The target is a bacterial peroxiredoxin.

Target sequence: MRKKKIIDGNKVSLQGIIVPADWDHKGNVVAYTLSTFDEKEYRIDPESENPSVVKFIGEKVFINGILIKKEHKSYLFVDTIWSF

Starting nanobody, numbered sequentially along the chain: QVQLVESGGGLVQAGGSLRLSCAASGITDDVVMNAWYRQDPGKQRALVARIFNSWFIFYDDSVKGRFTISRDNAKNTVHLQMNSLKPEDTAVYYCNAFDKPKVRNYWGQGTQVTVSS

Modelled complex:
Amino acid sequence: MRKKKIIDGNKVSLQGIIVPADWDHKGNVVAYTLSTFDEKEYRIDPESENPSVVKFIGEKVFINGILIKKEHKSYLFVDTIWSF
Amino acid sequence: QVQLVESGGGLVQAGGSLRLSCAASGITDDVVMNAWYRQDPGKQRALVARIFNSWFIFYDDSVKGRFTISRDNAKNTVHLQMNSLKPEDTAVYYCNAFDKPKVRNYWGQGTQVTVSS
């Protein structure tokens, strides 16, 4: 049964490169960022970090998603991602 | 298996310049990203600059126009040229490397940068 998730935020279309952004004390990557070609950084929402986001690390990607606010930080919830 | 050693830190007066270097040794063939982070006492490390695949570069807004990251692939060395230094730039600076196939991150030991007014 697929769950419908209500995401309160602004829809965006962005292009850039996914890079690792944060690490635990053992060096394991715990967060990713979309670094856009227009010099913006969007932290990827962990709930949208499925295996497809990880396989696109270092690729030029186009992302449709939603910018959401959690606490005092903005995150990119990835809806669709593909390399070009 | 990657070892990173920073150098080039020290004491400098405001308005001055420093060039940090990060030498990598070990098996570095699959390192695709290098970065410089800074750490203030009691805080988490914060990104200063990142270079991906020797061409895709990001700078924190506080250092844009003053700092330049570069990579010398032949020497496995990453540099941070720090110009127009301010007392606010005082921190321990760490170099960072990311190995894509292993999804693994490596850190240097850190080098102190102190900018006096």
């Amino acid at each position: 049964m697929r769950k419908k998730k209500i995401i309160d935020g602004n829809k965006v279309s962005l292009q850039g490169i996914i890079v690792p952004a944060d690490w635990d004390h053992k060096g394991n990557v715990v967060a990713y960022t979309l670094s856009t070609f227009d010099e913006k950084e969007y932290r990827i929402d962990p709930e949208s970090e499925n295996p497809s986001v990880v396989k696109f690390i270092g690729e030029k990607v186009f992302i449709n998603g939603i910018l959401i606010k959690k606490e005092h930080k903005s995150y990119l919830f990835v809806d669709t991602i593909w390399s070009f | 298996q990657v070892q990173l050693v920073e150098s080039g830190g020290g004491l400098v007066q405001a308005g001055g310049s420093l060039r940090l270097s990060c030498a990598a040794s070990g098996i570095t063939d699959d390192v695709v990203m290098n970065a410089w982070y800074r750490q203030d006492p009691g805080k988490q490390r914060a990104l200063v600059a990142r270079i991906f695949n020797s061409w895709f570069i990001f700078y924190d807004d506080s250092v844009k126009g003053r700092f330049t990251i570069s990579r010398d692939n032949a020497k496995n060395t990453v540099h941070l040229q720090m110009n127009s230094l301010k007392p606010e730039d005082t921190a321990v600076y760490y170099c960072n490397a990311f190995d894509k196939p292993k999804v693994r991150n490596y850190w240097g030991q850190g080098t102190q940068v102190t900018v006096s007014s």

Every structure here is a computed model, and every binding outcome is a prediction rather than a measurement.

The first mutant carries F58K and N105M, and the pair is predicted to be tolerated, with no clear change. In CDR3, Met105 gives up the hydrogen bond that Asn105 makes to target Trp23, but still lies against that ring, keeps the backbone bond to Gly27, and reaches the target's Pro20 and Val29. In CDR2, Lys58 rests against target Glu41 as Phe58 does. The starting design remains the parent sequence.

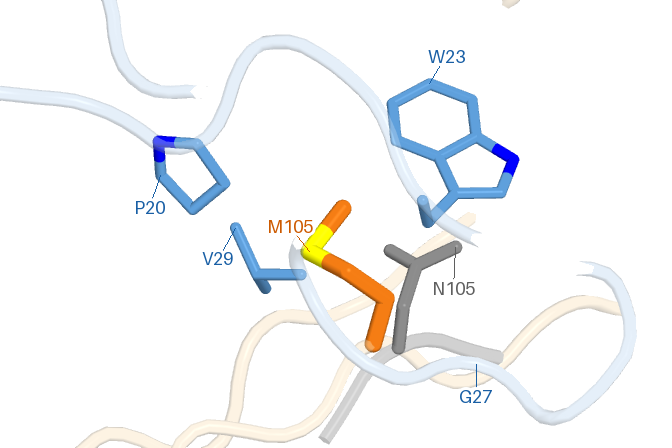
N105M with target Pro20, Trp23, Gly27 and Val29, showing the old side chain in gray, the new one in orange and the target in blue. In every panel, a dashed line is a polar contact in that particular model; only those that persist from model to model count as bonds in the text.

With V103R and N105M, the modelled interaction gets stronger. Val103 leans on target Val29, whereas Arg103 pairs with that residue backbone to backbone and extends to Val54. Met105 again covers the target's Pro20, Trp23 and Val29, a nonpolar patch suited to its flexible side chain. Since N105M brings no net gain alongside F58K, Arg103 probably contributes, though neither mutation is tested alone. Both enter the parent sequence.

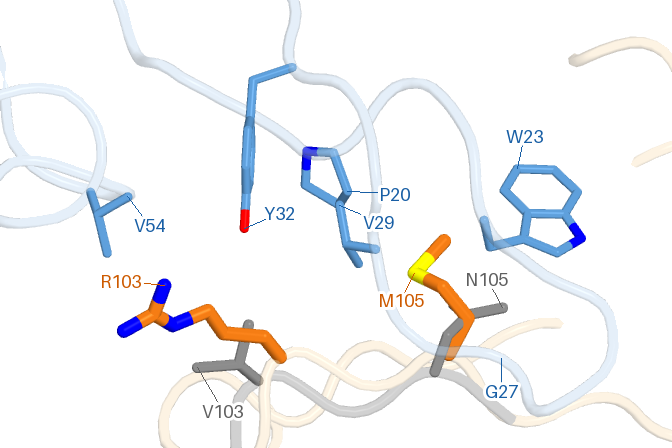
V103R and N105M beside target Pro20, Trp23, Val29 and Val54.

Combining N53L and F56W has a negative predicted effect. Residue 53 only grazes target Gly58, as either asparagine or leucine. Trp56 keeps the phenylalanine's contacts with target Ile17, Ser35 and Phe37 and adds Thr36. Meanwhile binder Arg104 trades target Gly27 and Asn28 for a hydrogen bond to the Lys26 backbone. These contacts do not clearly explain the decline, and the parent sequence stays.

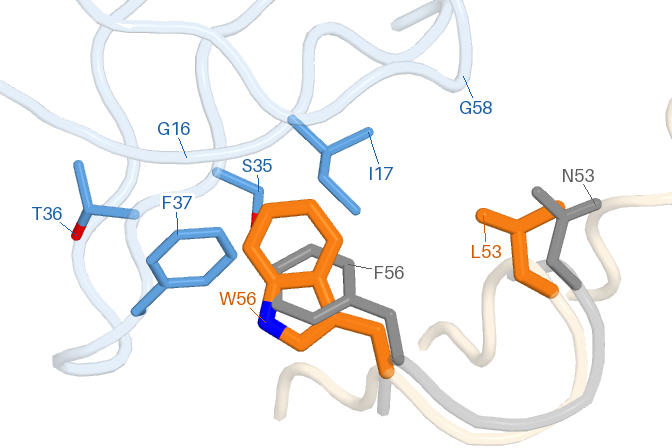
N53L and F56W near target Ile17, Ser35, Thr36, Phe37 and Gly58.

The mutant with M33I and F52T is more likely to bind, by the model. In CDR1, Met33 touches target Pro20, while Ile33 sits against Val19 and Gly58. Those are the two target residues vacated when Phe52 shrinks to threonine, which retains only Ile17, so the two branched side chains may share this surface more comfortably. Binder Phe98 also gains target Tyr32. The improvement comes even though binder Arg50 loses its salt bridge to Glu41, Trp55 leaves the target's Ile17 and Lys60, and binder Asp61 approaches the like-charged Glu39. Both mutations are carried forward.

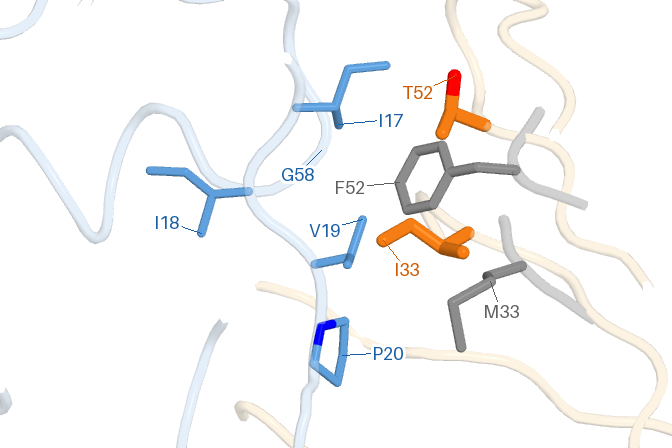
M33I and F52T with target Ile17, Val19, Pro20 and Gly58.

F98H together with R104K is predicted to be severely damaging. In the parent sequence, Phe98 nestles among target Pro20, Val29, Tyr32 and Ile57, and Arg104 contacts target Lys26 and Gly27. The mutant cannot be placed reliably, so its contacts are unknown. A smaller, more polar histidine plausibly suits that hydrophobic cluster poorly. The pair is dropped.

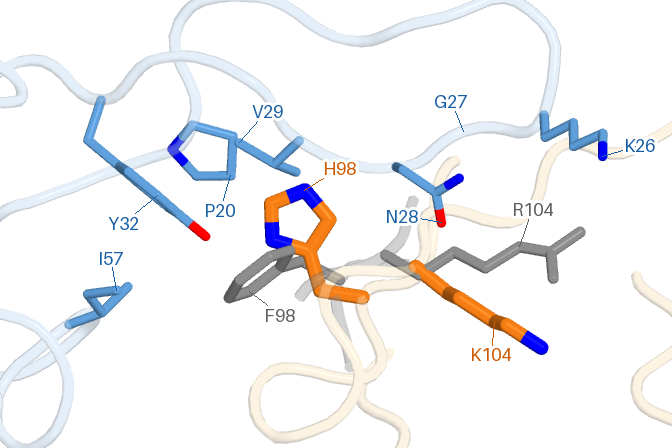
F98H and R104K laid onto the earlier design's pose, with target Pro20, Lys26, Gly27, Val29, Tyr32 and Ile57.

Introducing I33F, R50M and T52Y makes the nanobody far less likely to bind, by the model. The original three residues cover target Ile17, Val19 and Gly58, and no trustworthy arrangement emerges for their replacements. Two new aromatic rings may crowd this surface, although the loss of arginine could also matter. The parent sequence is unchanged.

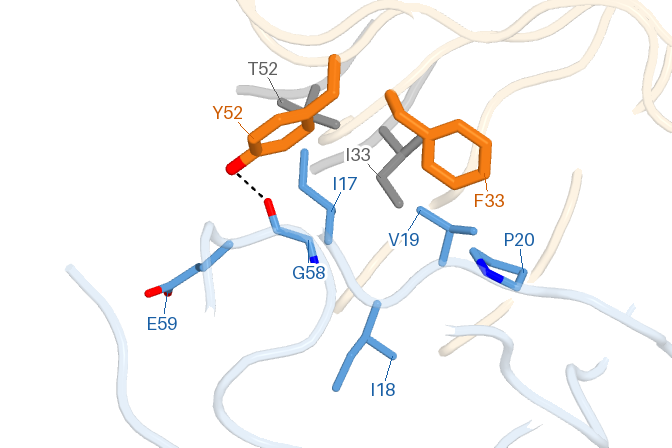
I33F and T52Y beside target Ile17, Val19, Pro20 and Gly58.

For I33T with T52N, the predicted effect is strongly negative. The model again finds no dependable complex. Both mutations make the binder more polar where Ile33 meets target Val19 and Thr52 meets target Ile17, which suggests that compact side chains here also need nonpolar surface. Neither is kept.

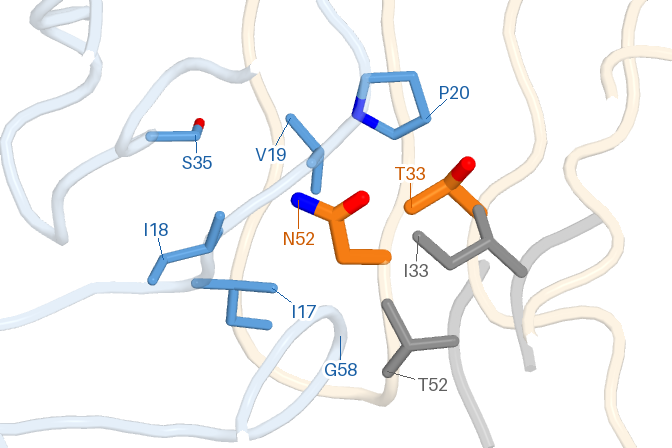
I33T and T52N near target Ile17, Val19, Ser35 and Gly58.

With S54P and M105P, the modelled interaction gets much weaker. Ser54 merely brushes target Gly58, and Pro54 has no consistent partner. Pro105 keeps target Trp23 but loses Pro20, Val29 and Gly27, and the binder shifts position. Proline has no backbone NH to donate, which could explain the missing hydrogen bond to Gly27, though either proline might distort its loop. The parent sequence stands.

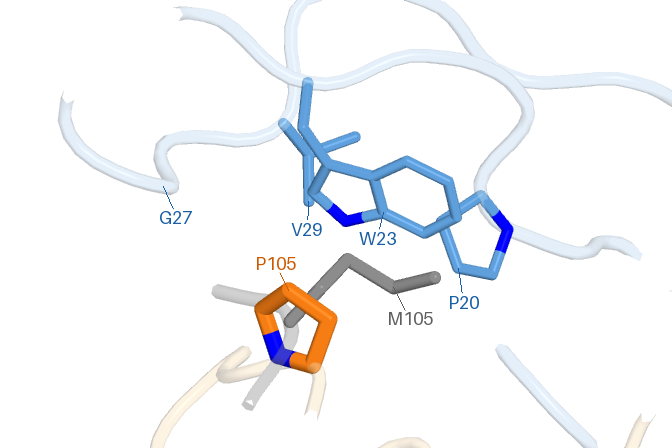
M105P with target Pro20, Trp23, Gly27 and Val29.

Pairing F58K with R103N leaves predicted binding about the same. Lys58 exchanges the phenylalanine's contact with target Glu39 for a salt bridge to Glu41. In the current parent model, Arg103 lies against and hydrogen-bonds to target Tyr32 and forms a salt bridge with Glu49. Asn103 loses that bridge but keeps hydrogen bonds to target Tyr32 and Val29, and engages Val29 more closely. Gains and losses may cancel, and the mutant is not adopted.

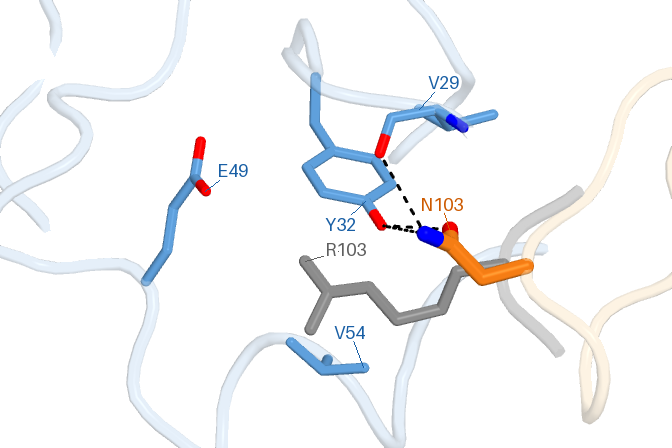
R103N beside target Val29, Tyr32, Glu49 and Val54.

The combination of S54G, F56I and R104G is predicted to be highly damaging. Ile56 holds target Ile17 and Phe37 but misses Lys60, which Phe56 reaches. Gly104 loses the hydrogen bond to the target's Lys26 backbone and scarcely meets Gly27, while Gly54 makes no lasting contact. Two glycines may also loosen the loops, raising the cost of ordering them on the target. None of these mutations is retained.

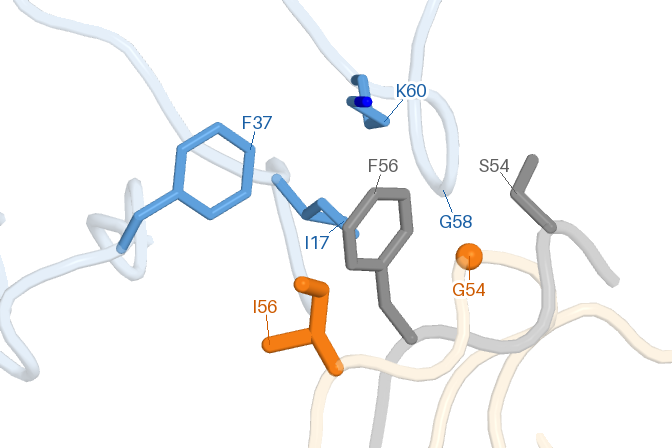
S54G and F56I with target Ile17, Phe37, Gly58 and Lys60.

A mutant bearing N53A, F58K and R104K is predicted to be advantageous. Residue 53 has no stable contact before or after. Lys58 again forms a salt bridge with target Glu41, putting a positive charge by an acidic patch, and this time binder Arg103 is still present. Lys104 stays against target Gly27 without the arginine's bond to Lys26. The new bridge is a plausible cause, but the effects cannot be separated. All three mutations join the parent sequence.

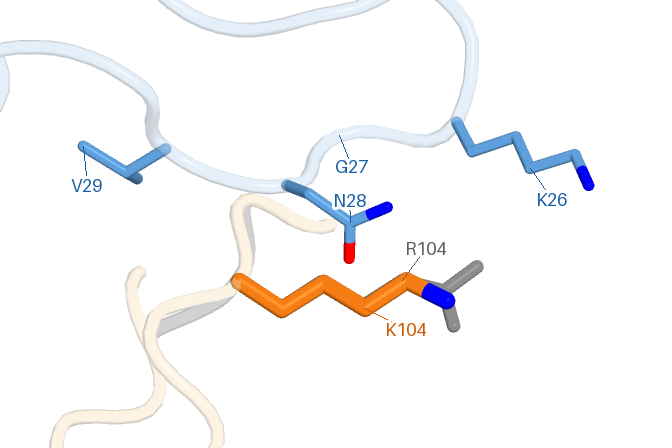
R104K near target Lys26, Gly27, Asn28 and Val29.

I33E, R50F and F56V together have a large negative predicted effect. Glu33 hydrogen-bonds to the target's Gly58 backbone but abandons the isoleucine's hydrophobic contact with Val19. Phe50 lies on target Ile17 and Val19 and cannot make the arginine's bond to Ser35. Val56 keeps the same partners as Phe56, and binder Lys58 loses its bridge to Glu41. Adding an acid while removing a base probably suits this partly nonpolar, partly acidic surface badly. The mutant is set aside.

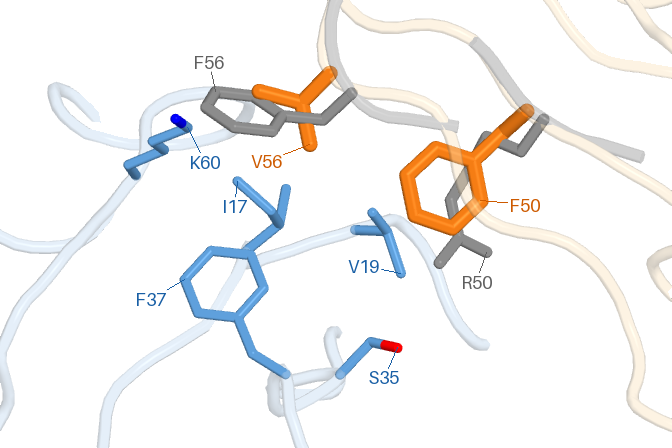
R50F and F56V with target Ile17, Val19, Ser35, Phe37 and Lys60.

After R50I and K100M, the modelled interaction is far weaker. Lys100 donates hydrogen bonds to the target backbone at Lys55 and Ile57 and pairs with Glu59. Methionine has similar reach but no charged tip, and simply rests on target Val54 and Ile57. Ile50 touches target Ile17 in place of Val19 and Ser35, and binder Lys58 switches from Glu41 to Glu39. The lost polar bonds are a likely cause, and the parent sequence is kept.

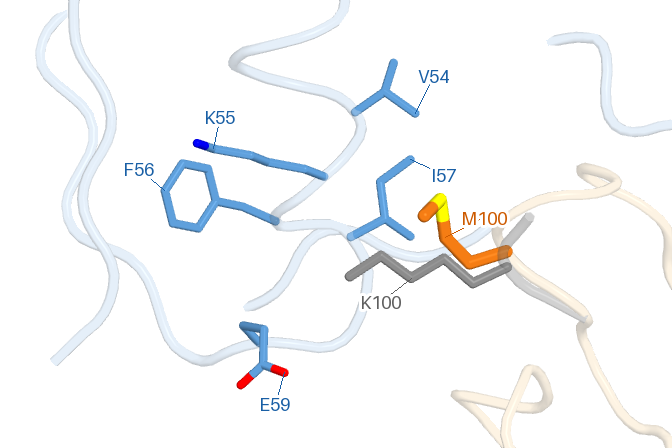
K100M beside target Val54, Lys55, Ile57 and Glu59.

By the model, F98D plus R103Y is much less likely to bind. No reliable complex is available to inspect. Aspartate would bring a charge into the hydrophobic cluster that binder Phe98 occupies, and tyrosine cannot reproduce the salt bridge from Arg103 to target Glu49. Either could be responsible, and neither is carried forward.

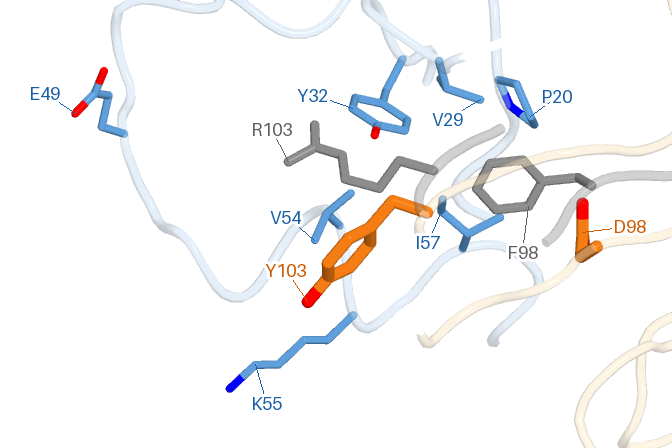
F98D and R103Y with target Pro20, Val29, Tyr32, Glu49 and Ile57.

Making K100F and R103M is predicted to be very damaging. This mutant also lacks a credible placement on the target. It removes two positive charges from CDR3, the partners of target Glu59 and Glu49, and hydrophobic bulk appears to be no substitute. The parent sequence remains as it is.

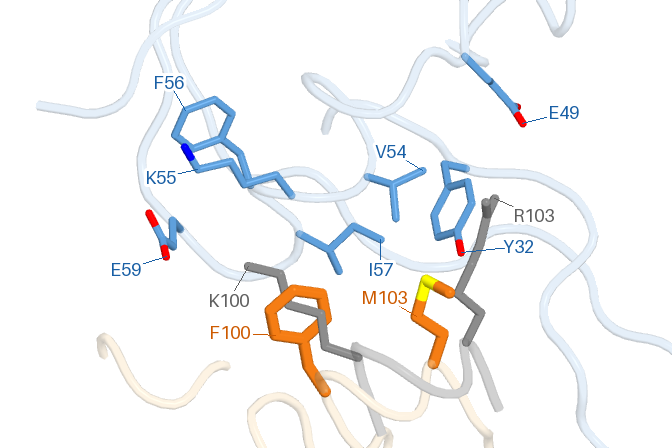
K100F and R103M near target Tyr32, Glu49, Lys55, Ile57 and Glu59.

With T52S, F56L and R103Y, the predicted effect is sharply negative. Ser52 lacks the threonine's methyl group and hardly reaches target Ile17. Leu56 keeps Ile17 but swaps target Lys60 for Phe37. Tyr103 preserves the backbone bond to target Val29, yet leaves Tyr32 and Glu49 for Val54 and Ile57. Binder Arg50 also takes over target Glu41 from Lys58. Several losses may add up, and these mutations are discarded.

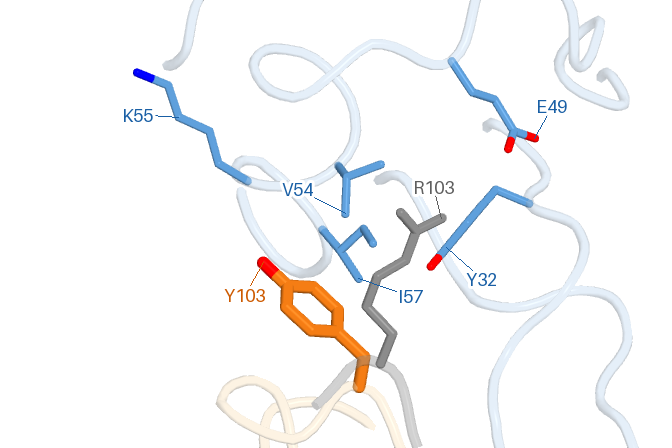
R103Y beside target Tyr32, Glu49, Val54 and Ile57.

The best design overall carries M33I, F52T, N53A, F58K, V103R, R104K and N105M. Its interface is modelled with confidence, and it is predicted to be far more likely to bind than the starting nanobody.

Final sequence: QVQLVESGGGLVQAGGSLRLSCAASGITDDVVINAWYRQDPGKQRALVARITASWFIKYDDSVKGRFTISRDNAKNTVHLQMNSLKPEDTAVYYCNAFDKPKRKMYWGQGTQVTVSS

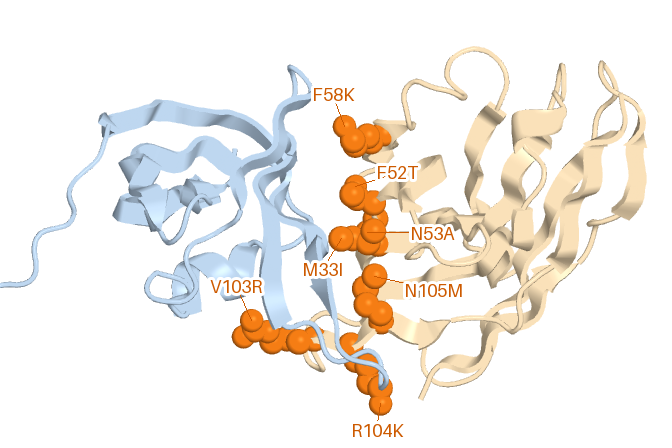
The whole final complex, with the target in pale blue, the binder in pale orange and the side chains that differ from the start as orange spheres.

Against this target, the predictions favor hydrophobic contacts flanked by positive charges, though every mutation is judged in combination with others. In CDR3, they favor an aromatic Phe98 among target Pro20, Val29, Tyr32 and Ile57. They also favor a flexible, nonpolar Met105 that keeps its backbone bond to target Gly27 and joins binder Tyr37 and Trp107 around target Trp23. Over the target's Ile17 and Val19, the preferred pair is the compact, branched Ile33 and Thr52, with binder Phe56 alongside.

Around these patches, the binder's Lys58, Lys64, Lys100 and Arg103 pair with target Glu41, Glu39, Glu59 and Glu49 respectively, and binder Arg50 hydrogen-bonds to Ser35. Asparagine at 103 is tolerated when it comes with F58K. The predictions disfavor combinations that put polar residues at binder position 33 or 98, aromatic rings at both 33 and 52, hydrophobic residues in place of the charges at 50, 100 or 103, or prolines or glycines in the contacting loops.